# Shaping a nanobody against holo-[acyl-carrier-protein] synthase

The surface this nanobody covers on bacterial holo-[acyl-carrier-protein] synthase is mostly helical, with a stretch of loop alongside. It mixes positively charged arginines with aromatic and aliphatic side chains and a little negative charge.

Target sequence: MAVYGIGIDLVRVDRIGAGLQRWGARFLDRLFTPQEQQACSAKAAQVPCLAMRFAAKEAFAKALGTGIRAPLHWRDMEVRNDAAGRPYVVLSQRARRFVEERGVRSWHVSLTDDGLYGAAVVVLEGDPTDSSRTSDPHVTDGEEAEHHAPGNRLGNG

Starting nanobody sequence: EVQLVESGGGQVETGGSLRLSCQASGSVDSIDFMAWFRQRPGKEREFVATIWTDDGDTTYGSSVKGRFTISRDNAKSTVYLQMNSLKPEDTAVYYCYAFTDYGESWGQGTQVTVSS

Every structure and binding verdict here is a prediction from a computed model, not a measurement. Numbering runs sequentially along each chain and follows no antibody scheme.

At the start, the binder's framework and its three binding loops, CDR1, CDR2 and CDR3, gather around target W23, while its acidic residues pair with target R15, R22 and R30. Each step alters the current lead, meaning the best design so far, and is judged against it.

## Step 1: F33E/D101E/G103Q

In CDR1, F33 rests against target W23. In CDR3, D101 forms a salt bridge with target R15, and G103 grazes target R12 and R15. Predicted engagement is greatly reduced, so the starting design stays.

The model cannot place the variant reliably. Putting a charge where one aromatic ring meets another may be costly, but the three changes cannot be separated.

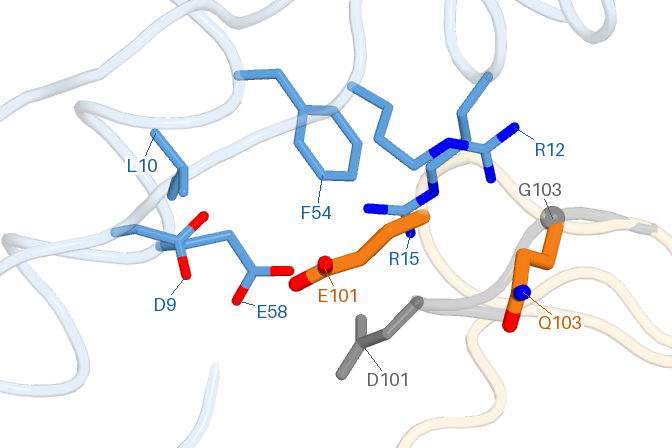
D101E and G103Q near target R12, R15 and E58, with old side chains gray, new ones orange and target residues blue. Throughout, dashed lines are the polar contacts of just the one model drawn; the description keeps to bonds found in a majority of the models.

## Step 2: D54S/Y97L

D54 in CDR2 pairs with target R30 and hydrogen-bonds to target H73 and W74. Y97 in CDR3 lies against target R22 and W23, hydrogen-bonding to the latter. The computed effect is unfavorable for binding, and neither change is kept.

No dependable pose emerges. Serine lacks the charge and leucine lacks the ring and hydroxyl, so either loss could matter.

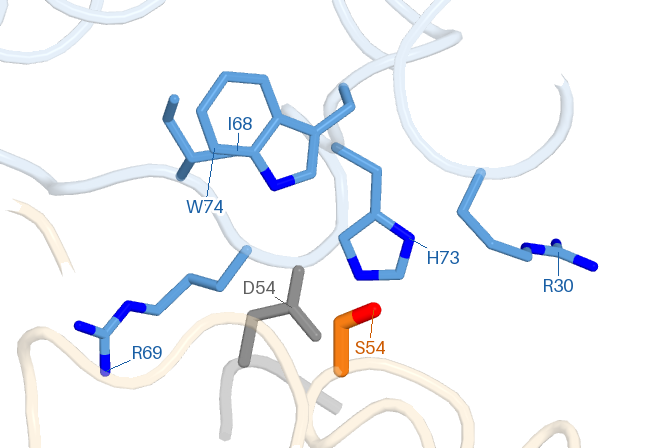
D54S beside target R30, H73 and W74.

## Step 3: F33N/A35L/Y97F

Binder F33, A35 and Y97 all touch target W23. This mutant is predicted to bind far less avidly than the current lead and is set aside.

Its placement is uncertain. Altering three neighbors of one tryptophan plausibly spoils the fit around it.

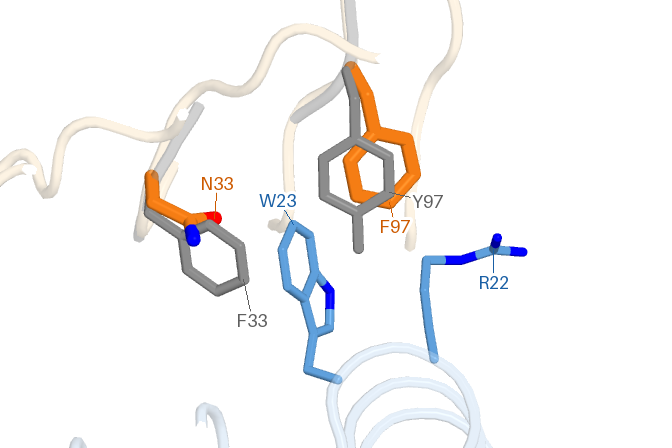
Y97F and F33N with target R22 and W23.

## Step 4: D57L

D57 in CDR2 makes a salt bridge with target R30. Modelled binding after the change is about the same, and the lead keeps D57.

Leucine settles against R30, whose long side chain offers packing surface as well as charge. Binder D54 and D55 also pair with that arginine in the lead, which may make this salt bridge dispensable.

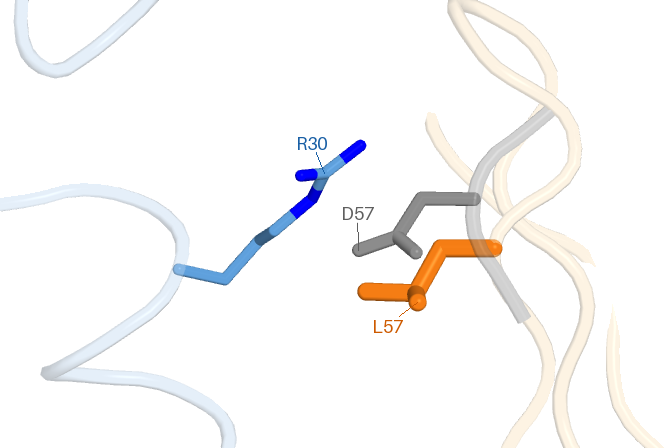
D57L next to target R30.

## Step 5: Y102S

Y102 in CDR3 meets target R12 through a backbone hydrogen bond. The prediction is strongly beneficial, and this variant becomes the current lead.

Serine keeps that bond, while the pose shifts and binder D101 is no longer close to the like charge of target E58. The smaller side chain may let this version of the loop sit more comfortably, with less repulsion.

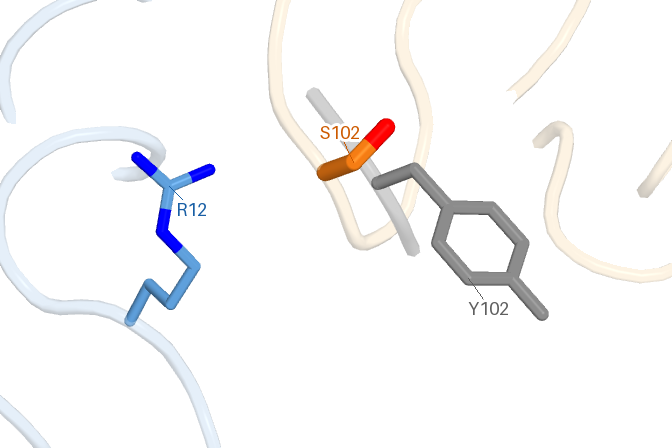
Y102S next to target R12.

## Step 6: D55G/S102Y/E104F

D55 in CDR2 pairs with target R30, and S102 has its backbone bond to target R12. E104 in CDR3 touches target A18 and forms a salt bridge with target R22. With these changes in place, the target is expected to be engaged far worse, so the lead stands.

The model finds no trustworthy arrangement. Removing two partners for arginines and restoring the tyrosine could each contribute.

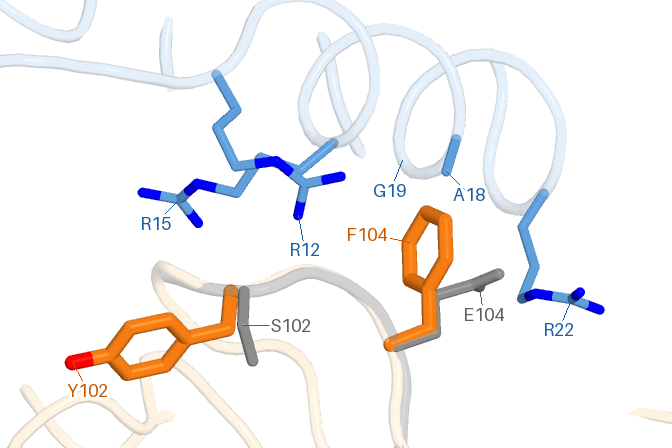
E104F and S102Y with target R12, R15, A18 and R22.

## Step 7: D54Y/D57I

Binder D54 pairs with target R30 and hydrogen-bonds to target H73, while D57 now only brushes R30. Computed engagement falls sharply, and both changes are dropped.

There is no reliable pose to inspect. Since position 57 accepts leucine in step 4, suspicion falls on the bulky tyrosine beside the target loop, though it is not tested alone.

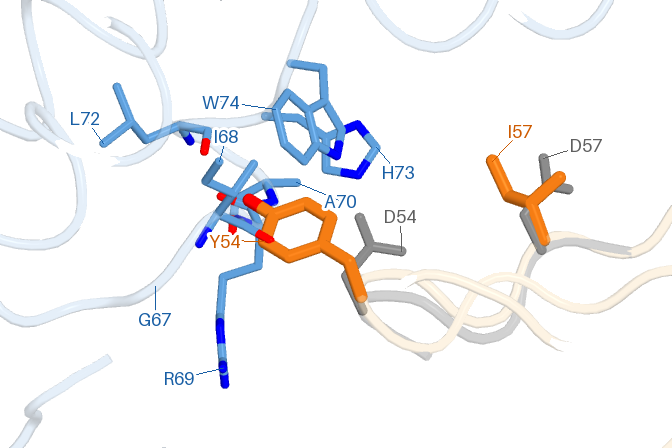
D54Y and D57I with target I68, R69, H73 and W74.

## Step 8: A35P/D55F/D101P

Binder A35 contacts target W23, while D55 and D101 pair with target R30 and R15, respectively. The modelled effect is highly unfavorable, leaving the lead unchanged.

The binding geometry is unresolved. Two acids disappear, and proline, which restricts the backbone and lacks an amide hydrogen, may also distort the binder.

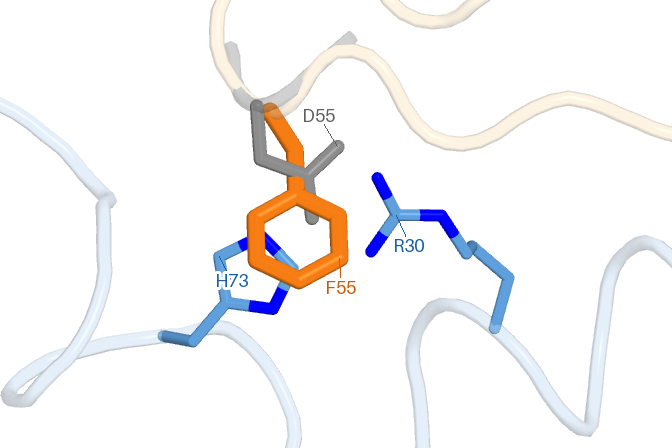
D55F near target R30 and H73.

## Step 9: Y97F

Binder Y97 leans on target R22 and W23 and hydrogen-bonds to W23. The mutant is expected to bind far less avidly, so tyrosine stays.

Although no pose can be trusted, this comparison is unusually clean because only a hydroxyl is removed. Its hydrogen bond is probably an important anchor, and losing it could also help explain steps 2 and 3.

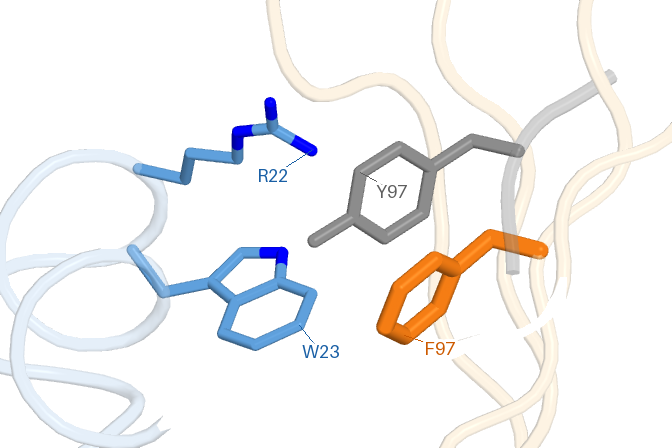
Y97F beside target R22 and W23.

## Step 10: F33W/A35F/D57Q

Binder F33 and A35 sit against target W23, and D57 makes marginal contact with target R30. Predicted binding afterward is much reduced, and nothing is carried forward.

The model settles on no clear complex. Two enlarged side chains may crowd the space that W23 occupies.

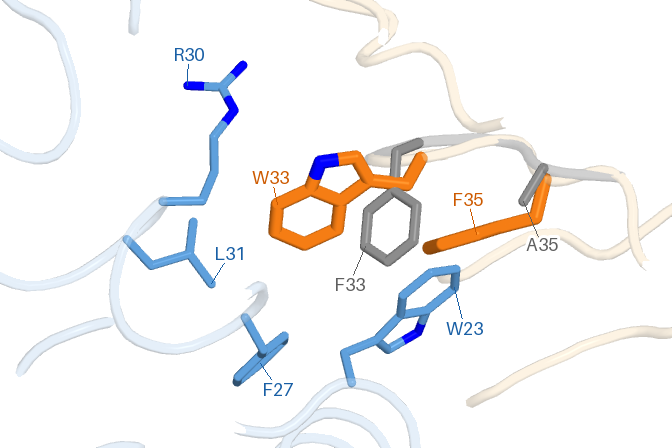
F33W and A35F with target W23, F27, R30 and L31.

## Step 11: V28I/D55G/S102Y

V28 in CDR1 has no consistent target contact, D55 pairs with target R30, and S102 makes its backbone bond to target R12. The computed verdict is strongly detrimental, and the lead holds.

Contacts cannot be assigned with confidence. D55G/S102Y also appears in step 6, making that pair the likelier cause.

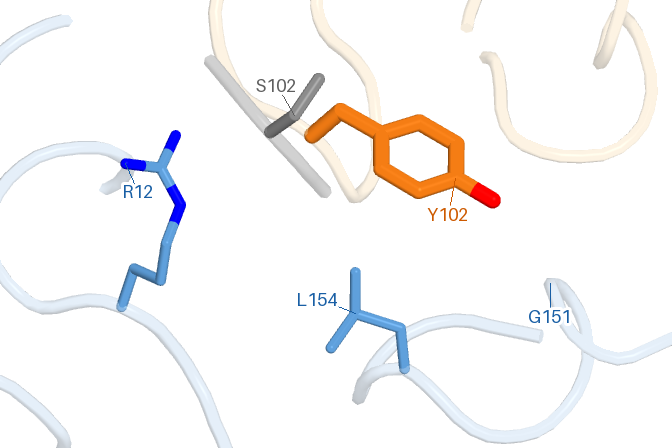
S102Y with target R12, G151 and L154.

## Step 12: D29S/D54V

D29 in CDR1 makes no lasting contact, whereas D54 pairs with target R30 and hydrogen-bonds to target H73. With both changes, the target is predicted to be engaged better, and the variant becomes the current lead.

S29 likewise has no steady partner. V54 rests against target R69, and binder D55 picks up a hydrogen bond to H73. A compact hydrophobic residue may suit the loop while its neighbor takes over the polar role, though D29S could also contribute.

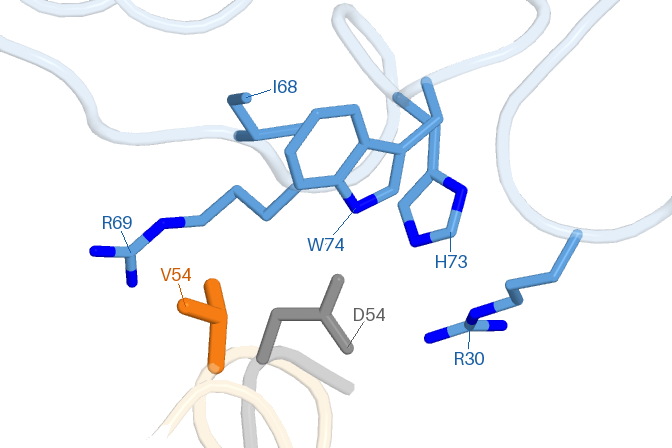
D54V among target R30, R69, H73 and W74.

## Step 13: D32V

D32 in CDR1 forms a salt bridge with target R15 but also lies near the acidic target E58. Modelled engagement is reduced, so the lead keeps D32.

Valine reaches target W74 and the pose shifts. Binder V54 gains contact with target H73, but D55 loses its bond there, F99 and E104 leave target G19 and A18, and D101 approaches E58. These costs and the missing salt bridge seem to outweigh the new packing.

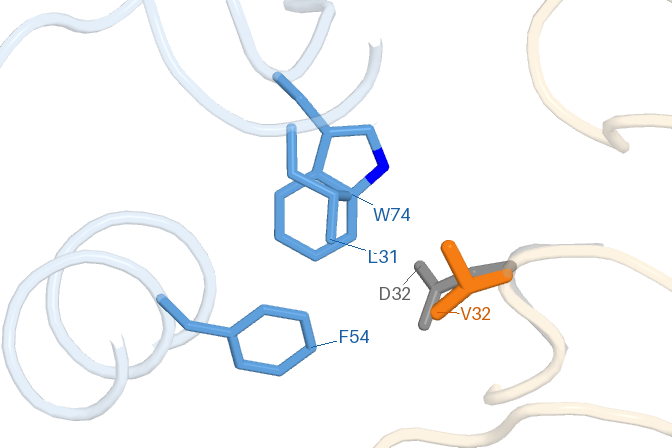
D32V near target L31, F54 and W74.

## Step 14: V54D/D101G

Binder V54 lies against target R69, and D101 now only skims target R12 and R15. The expected effect on binding is unfavorable, and the pair is discarded.

D54 regains its links to target R30 and H73 and touches target I68 and W74, while G101 makes a backbone hydrogen bond to R15. However, binder D55 loses its H73 bond and E104 leaves target A18. Glycine may loosen CDR3, but the contacts alone do not explain the decline.

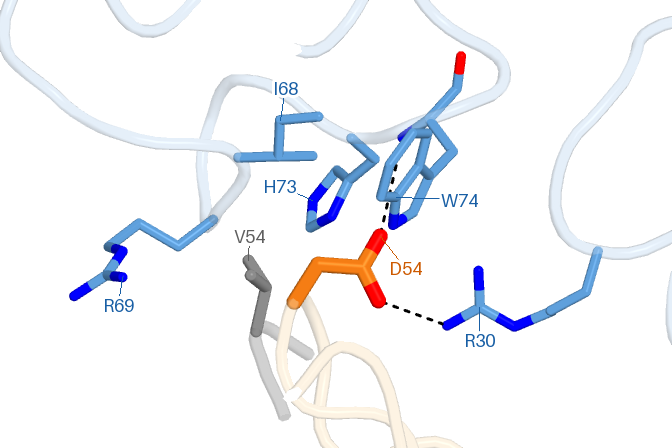
V54D with target R30, I68, R69, H73 and W74.

## Step 15: D32V/M34Q/T100S

Binder D32 pairs with target R15 near target E58, M34 in CDR1 has no regular contact, and T100 in CDR3 makes a backbone hydrogen bond to R15. This mutant is predicted to bind more avidly and becomes the current lead.

V32 nestles against target F54 and W74, while neither Q34 nor S100 holds a steady contact. Binder F33 gains target F27 and V54 gains target H73, although D55 loses its H73 bond and D101 nears the acidic target D9. Because D32V alone is unfavorable, M34Q, T100S or both probably help indirectly, perhaps by adjusting how the loops sit.

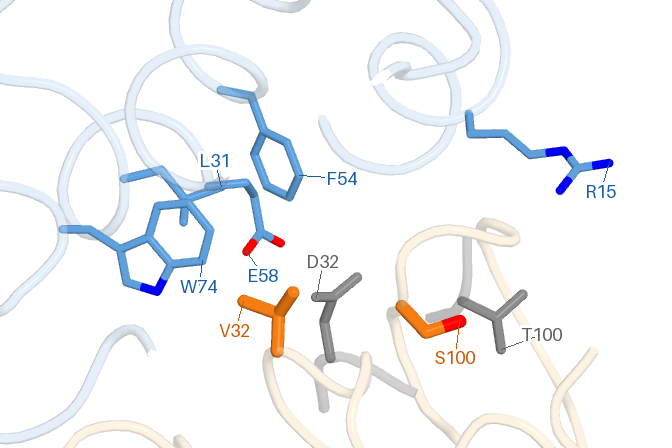
D32V and T100S with target R15, F54, E58 and W74.

## Step 16: A35L/Y97Q/D101Y

Binder A35 and Y97 contact target W23, with Y97 also touching target R22, and D101 sits near target D9 and E58. Computed binding drops steeply, and the lead is retained.

No credible pose results. Any relief from removing the acid is probably overwhelmed by disturbance around W23.

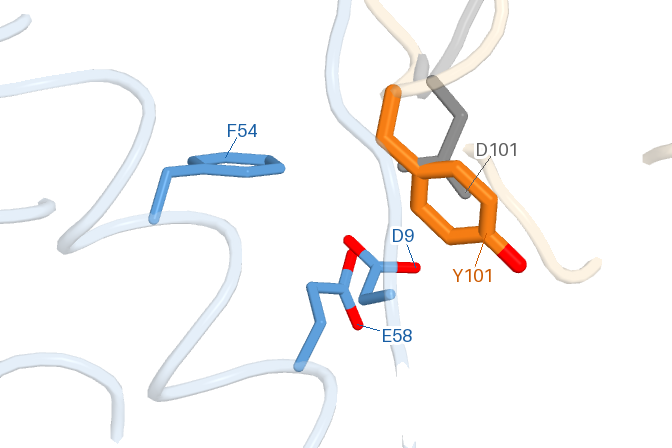
D101Y near target D9, F54 and E58.

## Step 17: V28T/V54D/S102Y

Binder V28 has no stable contact. V54 touches target I68, R69, H73 and W74 and bonds backbone to backbone with target A70, while S102 now makes its backbone bond to target R15. The changes are predicted to be roughly inconsequential, so the lead stays.

T28 finds no partner, and Y102 keeps the R15 bond. D54 preserves most loop contacts, adding a salt bridge to target R30 and hydrogen bonds to H73 and W74. These gains may offset a cost of tyrosine, or tyrosine may be better tolerated in this background.

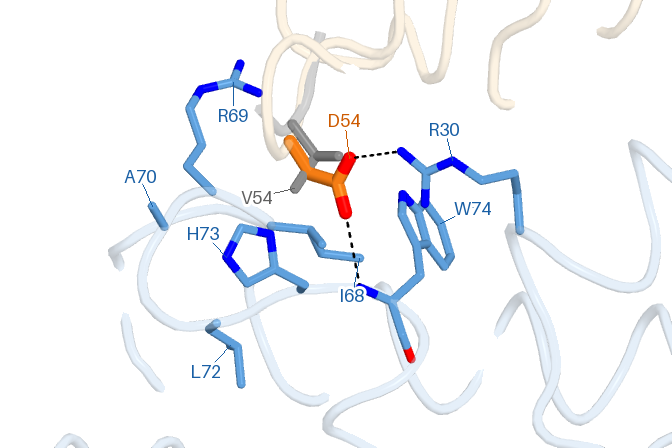
V54D beside target R30, A70, H73 and W74.

## The resulting design

The best design overall comes from step 15 and carries D29S/D32V/M34Q/D54V/T100S/Y102S. It is predicted to bind far better than the start, with a confidently modelled interface.

Final sequence: EVQLVESGGGQVETGGSLRLSCQASGSVSSIVFQAWFRQRPGKEREFVATIWTVDGDTTYGSSVKGRFTISRDNAKSTVYLQMNSLKPEDTAVYYCYAFSDSGESWGQGTQVTVSS

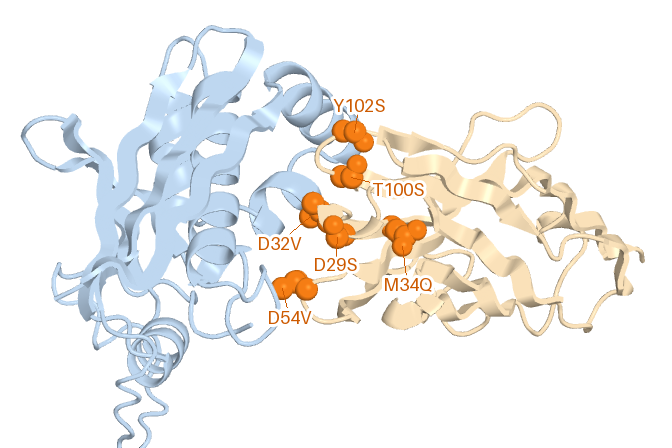
The whole final complex, with the target pale blue, the binder pale orange and side chains that differ from the start as orange spheres.

## What this target wants from a binder

The predictions favor a largely aromatic cradle for target W23, built from binder F33, A35, F37, F47, T50 and Y97. The clearest requirement is tyrosine at 97, hydroxyl included. Keeping phenylalanine at 33 and alanine at 35 also looks prudent, though both are changed only in combinations. Binder W52, F99 and W106 extend the packing along the helices, but are never varied.

Around this core, the models favor acids at binder 55 and 104, facing target R30 and R22, again on evidence from combined changes. Position 57 can give up its charge for leucine. At binder 54, both valine and aspartate fit the target loop. Valine at 32 suits target F54 and W74, but is favored only alongside M34Q/T100S. Serine is the safer choice at 102, although its advantage may depend on context.

The predictions argue against crowding W23, losing the hydrogen bond to it, or stripping several arginine partners at once. Binder D101 remains near target D9 and E58, yet no variant replacing it fares better, so even an apparent charge conflict has to be judged within the whole interface.